# Reading a Mixed Surface: A Nanobody Against a DUF503 Domain Protein

The target is a DUF503 domain-containing protein from an unclassified *Fusibacter*. The binder is a nanobody, a single antibody domain that makes most of its contacts through three loops, CDR1, CDR2 and CDR3. The site poses a mixed chemical problem: greasy and aromatic side chains lie close to several acids and an arginine. A binder has to cover the first group while giving the charged groups suitable partners.

Target sequence: MEEDLMTIAVMTVILYTPMCHDLKCKRRIVKSTKDKLSGHFNVSVAECDYHEDYHRALIGIAMIGSDARYLEAKIQTVINFLEKTVTVDFDIVEQTIEKW

Starting nanobody sequence: QVQLQESGGGLVQPGGSLRLSCAASGDGLNLGPVGWYRQAPGHQRELVAVKFTSGSTYYTESVKGRFTISRDNARKMVYLQMNSLKPEDTAVYYCNADVILTRGGHRYIRQYWGQGTQVTVSS

This is the structural model for those sequences.
Amino acid sequence: MEEDLMTIAVMTVILYTPMCHDLKCKRRIVKSTKDKLSGHFNVSVAECDYHEDYHRALIGIAMIGSDARYLEAKIQTVINFLEKTVTVDFDIVEQTIEKW
Amino acid sequence: QVQLQESGGGLVQPGGSLRLSCAASGDGLNLGPVGWYRQAPGHQRELVAVKFTSGSTYYTESVKGRFTISRDNARKMVYLQMNSLKPEDTAVYYCNADVILTRGGHRYIRQYWGQGTQVTVSS
Repeated sequence: MEEDLMTIAVMTVILYTPMCHDLKCKRRIVKSTKDKLSGHFNVSVAECDYHEDYHRALIGIAMIGSDARYLEAKIQTVINFLEKTVTVDFDIVEQTIEKW
Repeated sequence: QVQLQESGGGLVQPGGSLRLSCAASGDGLNLGPVGWYRQAPGHQRELVAVKFTSGSTYYTESVKGRFTISRDNARKMVYLQMNSLKPEDTAVYYCNADVILTRGGHRYIRQYWGQGTQVTVSS
């Protein structure tokens, strides 16, 4: 039986920025969201798609741990944080936990 | 394959009303936000209205109070009720939807657009 020493949680979140008229507006919202996530959680955060679309951005969030149940709880904590702190509409597109 | 088809455009006098419809079709259709954009000749395509999965809405400032977006999830229909129309509302109106898809066990989101329907407001 193979033992899993590392577990990875990945989330993708789409932010909607319908009020934006240019990329500068959208990128400021994306940067604010990334900074809030990185400042509150030990996560890696990046804009992963829609770089030329000023009405949306796909944000990837990744975290590592040794216990899938702990990471499941952390994912929910991140979702709750986004619901409380993000000022634009968003959807969770995917959330997964994979053993490595 | 996802398809969006608009209808309901036409010629109307200033102050009049039109209702645009958009029918969405496709296998296992899972719609996220739905919306309307418009494009006048010589202008960039602009967002008009969006209805998000939460049920909240966004309207561009120039149409607030005059336009209402709605959706019928059972029929996969999106509507734009346009009242108090002005000449500056003249444009091709496009239905837009974000669709949640699965490929290779992973979920992603893709935009789809209709072909557009012409709205002309003139006396």

Residues are numbered sequentially along each chain, not by an antibody scheme. On the target, Ile14, Tyr16, Pro18 and Met19 offer nonpolar or aromatic surface, Asp53, Asp89, Asp91 and Glu94 are acidic, and Arg56 is basic. Each mutant below is compared with the best design so far, which at first is the starting nanobody. Structures and outcomes alike are computed from modelled interfaces; nothing here is measured in an experiment.

## CDR2 and the far end of CDR3

Does putting tyrosine in place of Ser56 and methionine in place of Tyr108 leave predicted binding unchanged?

No, predicted binding goes down, by a large margin, and the best design so far stays as it is. In CDR2, the binder's Ser56 hydrogen-bonds to the target's Asp89; in CDR3, Tyr108 only grazes Val93. The model places neither new side chain with confidence. Tyrosine is much bulkier than serine and may not fit beside Asp89, but the two substitutions arrive together and their effects can't be separated.

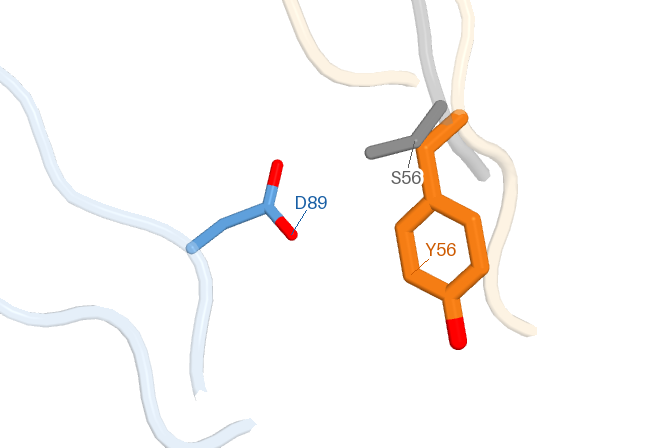
Close-up of tyrosine in place of the binder's Ser56, with the old side chain in gray, the new one in orange and the target's Asp89 in blue. The close-ups each come from a single predicted structure, whose polar contacts are dashed; a bond that most other predictions lack is treated as absent in the text.

What is the predicted binding outcome of arginine in place of Leu101 together with glutamate in place of Gln111?

A large reduction, so this mutant is not carried forward. Both residues are in CDR3. Position 101 has no steady target contact before or after. Gln111 hydrogen-bonds to the target's Asp53 and Arg56 and lies against Arg56; glutamate forms a salt bridge with Arg56 but loses the bond to Asp53. Elsewhere, the binder's Tyr37 loses its contacts with His55, while Tyr58 gains a hydrogen bond to the backbone of Pro18. A likely cost is the new negative charge near Asp53, though Arg101 may also contribute.

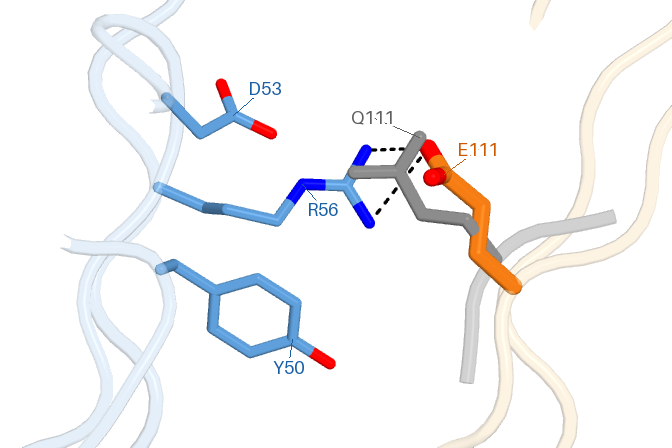
Close-up of glutamate in place of the binder's Gln111, with the target's Tyr50, Asp53 and Arg56.

Determine whether the mutant with asparagine in place of Ser54 and lysine in place of Gln111 is predicted to retain, exceed or fall short of the binding of the best design so far.

It falls far short, and the earlier design is kept. Ser54, in CDR2, hydrogen-bonds to the target's Asp89, and Gln111 bridges Asp53 and Arg56. Neither replacement settles into a position the model trusts. Lysine could in principle attract Asp53, but it also brings positive charge towards Arg56, which may be part of the problem. The asparagine can't be ruled out as a cause.

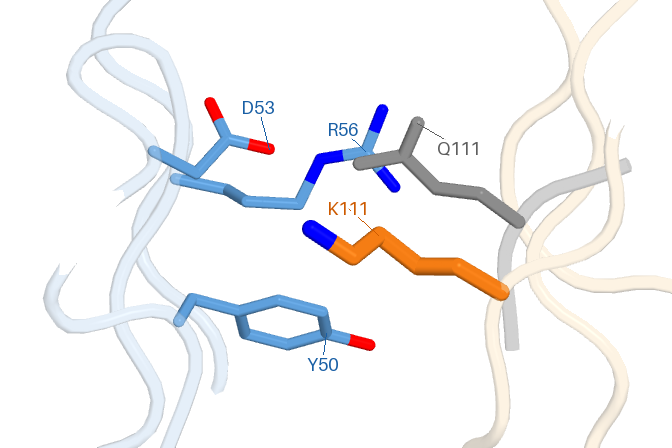
Close-up of lysine in place of the binder's Gln111, with the target's Tyr50, Asp53 and Arg56.

Is tyrosine in place of Phe52, combined with glycine in place of Gln111, predicted to strengthen or weaken the complex with the target?

It weakens it, and the drop is large; the best design so far is unchanged. In CDR2, Tyr52 covers the same target residues as Phe52 did: Tyr16, Pro18 and Asp89. Glycine, by contrast, has no side chain to replace glutamine's, and the contacts with Asp53 and Arg56 vanish. The binder's Tyr37 also stops packing against His55. The contacts point towards the loss at 111 as the main cost, but the pair doesn't prove it.

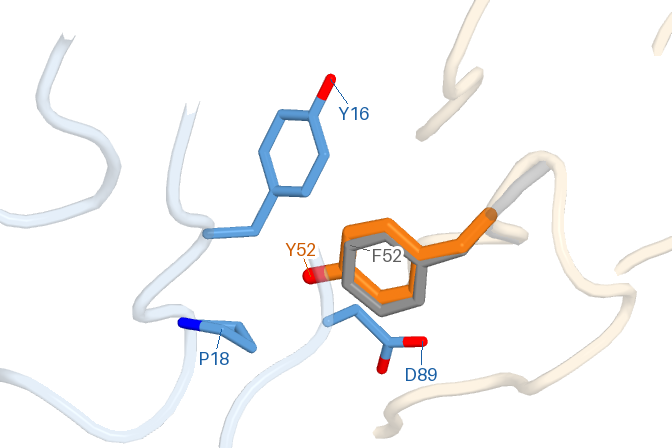
Close-up of tyrosine in place of the binder's Phe52, with the target's Tyr16, Pro18 and Asp89.

## The Pro18 patch and the Asp91 corner

I only have budget for variants predicted to improve binding. Does arginine in place of Tyr58 with asparagine in place of His106 qualify?

It doesn't; predicted binding goes down sharply, and neither substitution is kept. Tyr58, in CDR2, rests on the target's Pro18 and Met19, while His106, in CDR3, hydrogen-bonds to Glu94. In the mutant, the positions of both side chains are uncertain. Charged arginine is probably a poorer match than an aromatic ring for a proline and a methionine, but the loss of His106 could matter too.

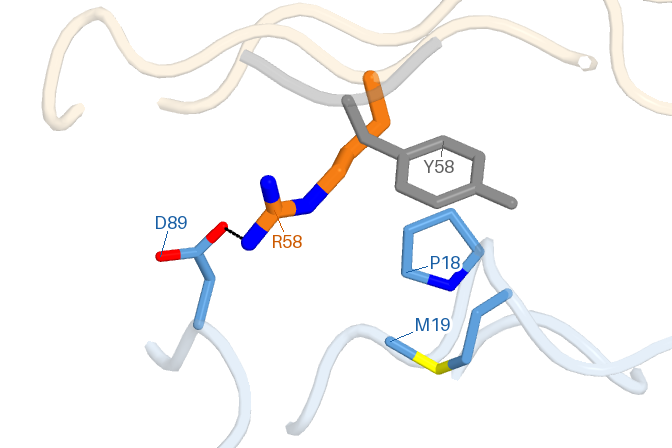
Close-up of arginine in place of the binder's Tyr58, with the target's Pro18, Met19 and Asp89.

Does serine in place of Thr53, with leucine in place of Ile109, leave predicted binding unchanged?

No, predicted binding goes down, clearly but less drastically than in the mutants above, and the earlier design stands. Thr53, in CDR2, hydrogen-bonds to and packs against the target's Asp91; Ser53 scarcely reaches it. In CDR3, Leu109 still touches Ile14 and keeps its backbone hydrogen bond to Tyr50, but its packing moves from Tyr50 to Val93. His106 also loses its bond to Glu94. Serine lacks threonine's methyl group, which may explain the thinner contact at Asp91; the share due to leucine is unknown.

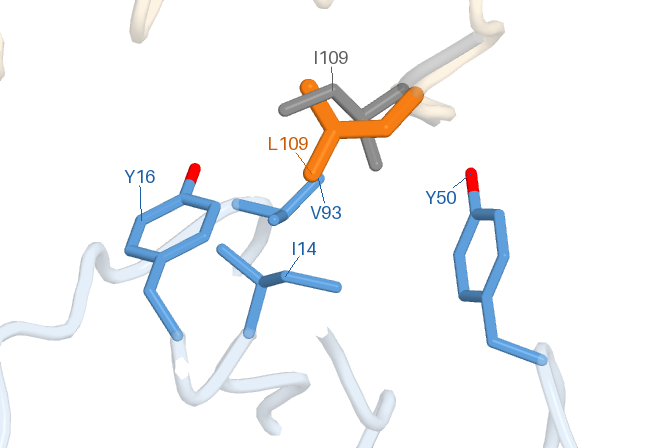
Close-up of leucine in place of the binder's Ile109, with the target's Ile14, Tyr16, Tyr50 and Val93.

What is the predicted binding outcome of arginine in place of Gly32?

An improvement, and this mutant becomes the best design so far. Gly32, in CDR1, makes no steady contact with the target. Arg32 packs against Asp91 and forms a salt bridge with it. Because this is the only substitution, the gain belongs to it, and the likely reason is simple: a positive side chain now meets an acid that had no charged partner.

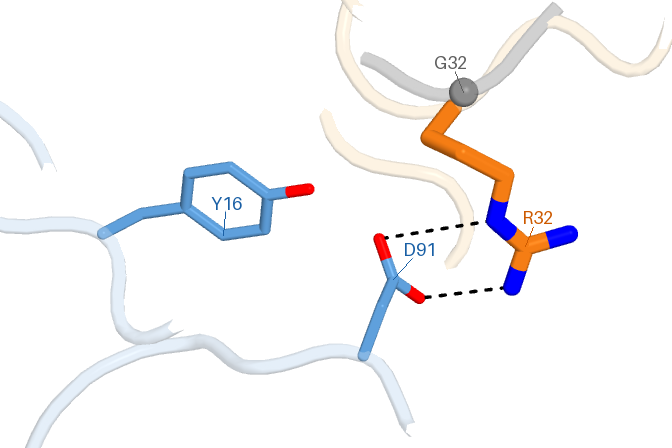
Close-up of arginine in place of the binder's Gly32, with the target's Tyr16 and Asp91.

With Arg32 now in place, determine whether methionine at both Thr53 and Tyr58 is predicted to retain, exceed or fall short of the binding of the best design so far.

It falls short, so Thr53 and Tyr58 remain. Met58 still covers the target's Pro18 and Met19, as Tyr58 did. Met53, however, loses threonine's hydrogen bond to Asp91 and has little contact with it, and Arg32 no longer packs there. New contacts from the binder's Val50 to Pro18 and from Asp98 to Tyr16 don't make up the difference. A mostly nonpolar side chain is a poor partner for an aspartate, which may account for some of the loss, but the two methionines are not tested apart.

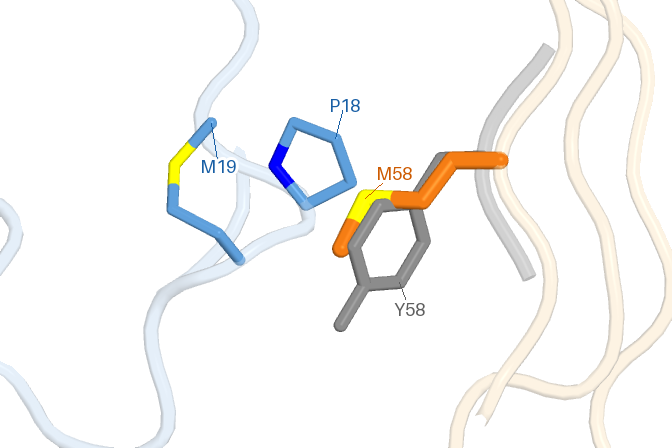
Close-up of methionine in place of the binder's Tyr58, with the target's Pro18 and Met19.

## CDR1 against Tyr16 and Asp91

Is histidine in place of Arg32 predicted to strengthen or weaken the complex with the target?

It weakens it, and Arg32 is retained. The salt bridge and packing with the target's Asp91 disappear; His32 instead makes a hydrogen bond to Tyr16 through its own backbone. Asn96 and Asp98 of the binder gain hydrogen bonds to Arg56 and Tyr16, while Gln111 loses its bond to Asp53. Histidine is shorter than arginine and usually carries little positive charge near neutral pH, so it probably can't replace the lost attraction.

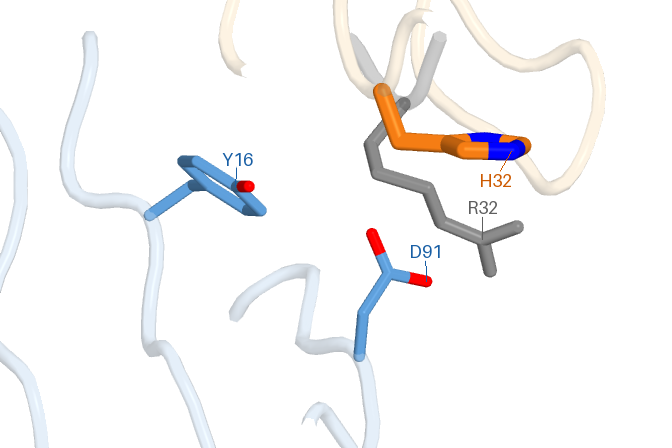
Close-up of histidine in place of the binder's Arg32, with the target's Tyr16 and Asp91.

I only have budget for variants predicted to improve binding. Does glutamate in place of Pro33 qualify?

It doesn't; predicted binding goes down by a large margin, and Pro33 stays. This CDR1 proline packs against the target's Tyr16. The model finds no dependable place for the glutamate. A plausible reason is that a charged side chain suits this aromatic contact less well than a compact, nonpolar one. With nothing else altered, the loss can be assigned to this position.

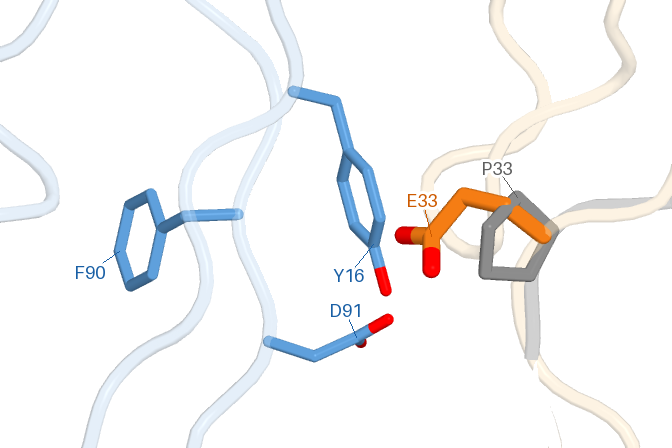
Close-up of glutamate in place of the binder's Pro33, laid onto the earlier design's pose, with the target's Tyr16, Phe90 and Asp91.

## From the edge of CDR2 to the CDR3 strand contacts

Does alanine in place of Thr57, with asparagine in place of Arg107, leave predicted binding unchanged?

No, predicted binding goes up, and both substitutions are carried forward. Position 57, in CDR2, has no steady target contact either way. In CDR3, Asn107 keeps every contact Arg107 had: a side-chain hydrogen bond to the backbone of the target's Val93, a bond from its own backbone to Glu94, and packing on both residues. Val50 gains contact with Pro18. That small addition doesn't clearly explain the gain, and the pair leaves the credit undivided.

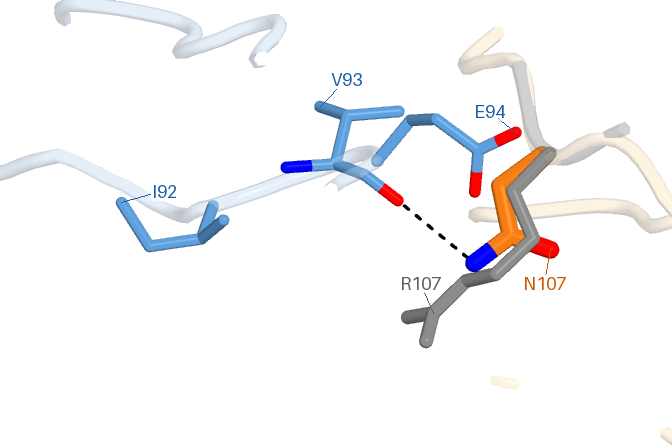
Close-up of asparagine in place of the binder's Arg107, with the target's Ile92, Val93 and Glu94.

What is the predicted binding outcome of returning Arg32 to glycine while putting leucine in place of Ile109?

A large reduction, so Arg32 and Ile109 both stay. Gly32 hardly meets the target's Asp91, and the salt bridge is gone, although Thr53 now hydrogen-bonds to that acid. Leu109 retains all of isoleucine's contacts with Ile14, Tyr50 and Val93. Val50 loses Pro18. The missing charge pair is the likelier cause, but leucine could still carry a cost that its contacts don't show.

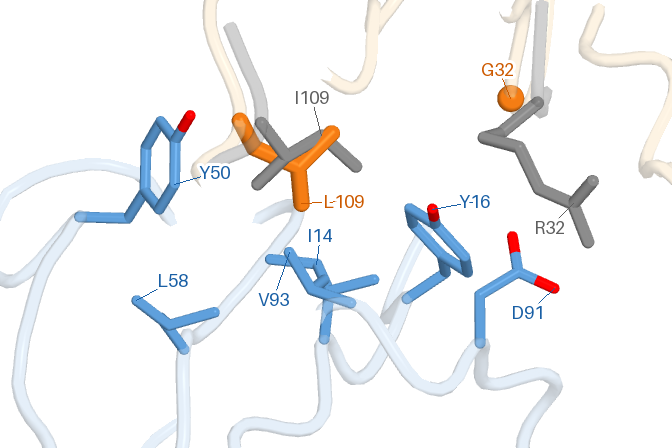
Close-up of leucine in place of the binder's Ile109 and glycine in place of Arg32, with the target's Ile14, Tyr16, Tyr50, Leu58, Asp91 and Val93.

Determine whether the mutant with asparagine in place of both Arg32 and Phe52 is predicted to retain, exceed or fall short of the binding of the best design so far.

It falls far short, and neither asparagine is kept. Before the change, Arg32 pairs with the target's Asp91, and Phe52 covers Tyr16, Pro18 and Asp89. Neither asparagine has a position the model can vouch for. Asparagine is neutral, so it can't form a salt bridge, and it is smaller and more polar than phenylalanine. Either loss could hurt; this mutant can't rank them.

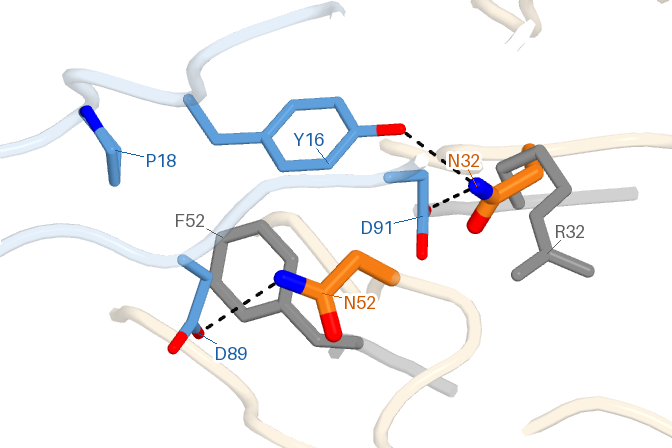
Close-up of asparagine in place of the binder's Phe52 and Arg32, with the target's Tyr16, Pro18, Asp89 and Asp91.

## Tyr16 and its surroundings

Is aspartate in place of Asn30, together with alanine in place of Pro33, predicted to strengthen or weaken the complex with the target?

It strengthens it, and the mutant becomes the best design so far. Both positions are in CDR1. Residue 30 has no steady target contact before or after, while Ala33 still packs against the target's Tyr16. Around them, Thr53 regains a hydrogen bond to Asp91, Asp98 packs on Tyr16, and Gln111 packs on Tyr50. Small, nonpolar alanine may let neighboring side chains settle better, but Asp30 can't be excluded as a contributor.

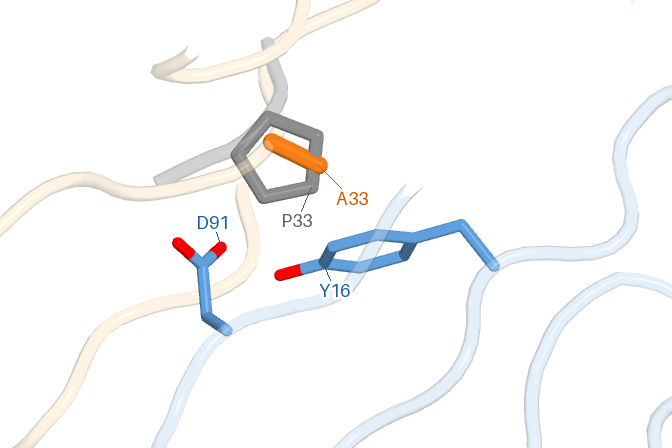
Close-up of alanine in place of the binder's Pro33, with the target's Tyr16 and Asp91.

I only have budget for variants predicted to improve binding. Does aspartate in place of Ser56 with arginine in place of Tyr58 qualify?

It doesn't; predicted binding goes down, and both original residues remain. Ser56's hydrogen bond to the target's Asp89 gives way to two negative charges close together. Arg58 still touches Pro18 but no longer Met19, and Asp98 loses its packing on Tyr16. Repulsion between the aspartates is a probable part of the loss, with the weaker coverage by Arg58 as another candidate.

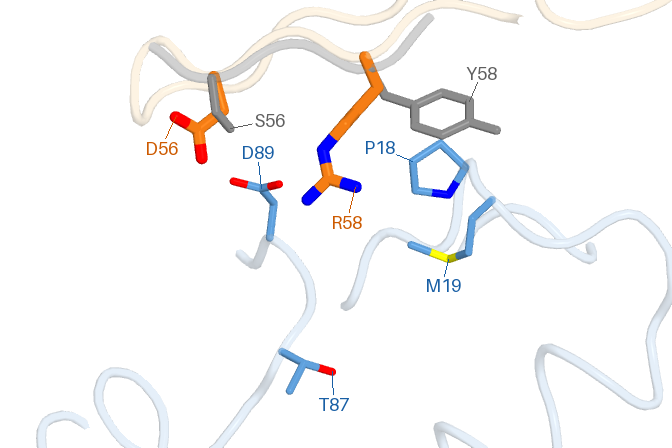
Close-up of arginine in place of the binder's Tyr58 and aspartate in place of Ser56, with the target's Pro18, Met19, Thr87 and Asp89.

Does arginine in place of Phe52, with tyrosine in place of Asn107, leave predicted binding unchanged?

No, predicted binding goes down by a large margin, and the best design so far holds. Phe52 covers the target's Tyr16, Pro18 and Asp89; Asn107 holds Val93 and Glu94. Both replacements are left without a trustworthy placement. Arginine might be drawn to Asp89, but it gives up phenylalanine's nonpolar ring, and tyrosine is far bulkier than asparagine. Which change costs more remains open.

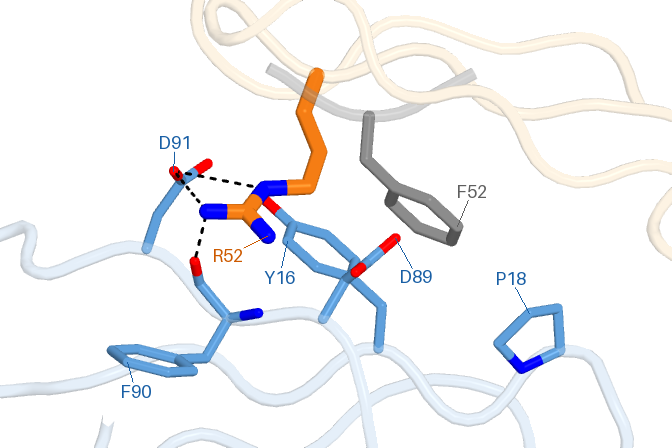
Close-up of arginine in place of the binder's Phe52, with the target's Tyr16, Pro18, Asp89, Phe90 and Asp91.

What is the predicted binding outcome of phenylalanine in place of Asp98?

A large reduction, and Asp98 stays. This CDR3 aspartate forms a salt bridge with the target's Arg56 and packs on Arg56 and Tyr16. Phe98 touches more residues, namely Ile14, Tyr16, Tyr50 and Arg56, yet it has no charge to offer the arginine. Around it, Val50 loses Pro18, Ile109 loses its backbone bond to Tyr50, and Gln111 loses its packing there. As the only substitution, it suggests that extra greasy contact doesn't repay a lost charge pair.

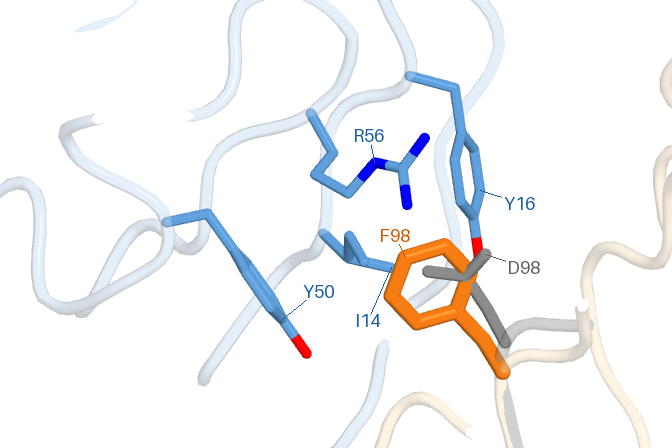
Close-up of phenylalanine in place of the binder's Asp98, with the target's Ile14, Tyr16, Tyr50 and Arg56.

## What this target wants from a binder

The overall best is the mutant with Asp30 and Ala33, which also carries Arg32, Ala57 and Asn107. It is predicted to bind far better than the starting nanobody.

Final nanobody sequence: QVQLQESGGGLVQPGGSLRLSCAASGDGLDLRAVGWYRQAPGHQRELVAVKFTSGSAYYTESVKGRFTISRDNARKMVYLQMNSLKPEDTAVYYCNADVILTRGGHNYIRQYWGQGTQVTVSS

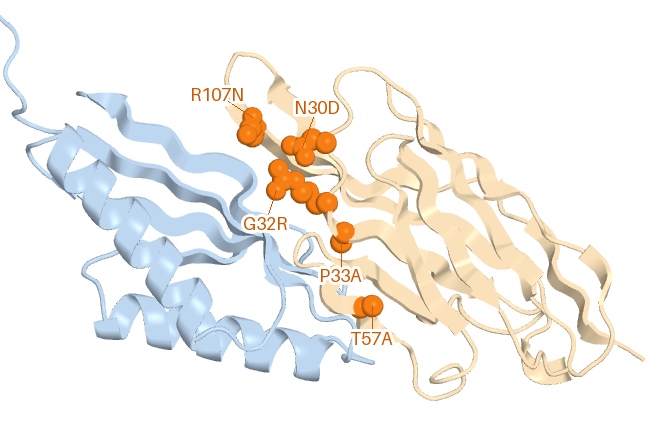
The whole final complex, with the target in pale blue, the binder in pale orange and the side chains that differ from the start shown as orange spheres.

The clearest lesson concerns charge. The predictions favor a positive, long side chain at position 32, facing the target's Asp91: arginine gains over glycine, and histidine loses on its own. They also favor a negative one at 98, where aspartate pairs with Arg56 and phenylalanine fails despite touching more.

Over Tyr16, Pro18 and Met19, the predictions favor nonpolar or aromatic cover. Position 33 wants something compact and uncharged, since proline and alanine both serve and glutamate does not. Phenylalanine at 52 and tyrosine at 58 are the safest choices, though their replacements were only tried in pairs; Tyr52 and Met58 keep the original contacts, so their own effects remain open.

Near Asp89 and Asp91, small hydroxyl side chains look suitable: serine at 54 and 56, threonine at 53. Bulk or negative charge at 56 is best avoided, again with the caution that paired substitutions bring. In CDR3, glutamine at 111 seems well matched to a spot between Asp53 and Arg56, as glutamate, lysine and glycine all appear in much weaker mutants. Asparagine at 107 works well beside Val93 and Glu94, isoleucine at 109 remains the safer choice over leucine, and histidine at 106 is worth keeping for its bond to Glu94, though its value is never isolated.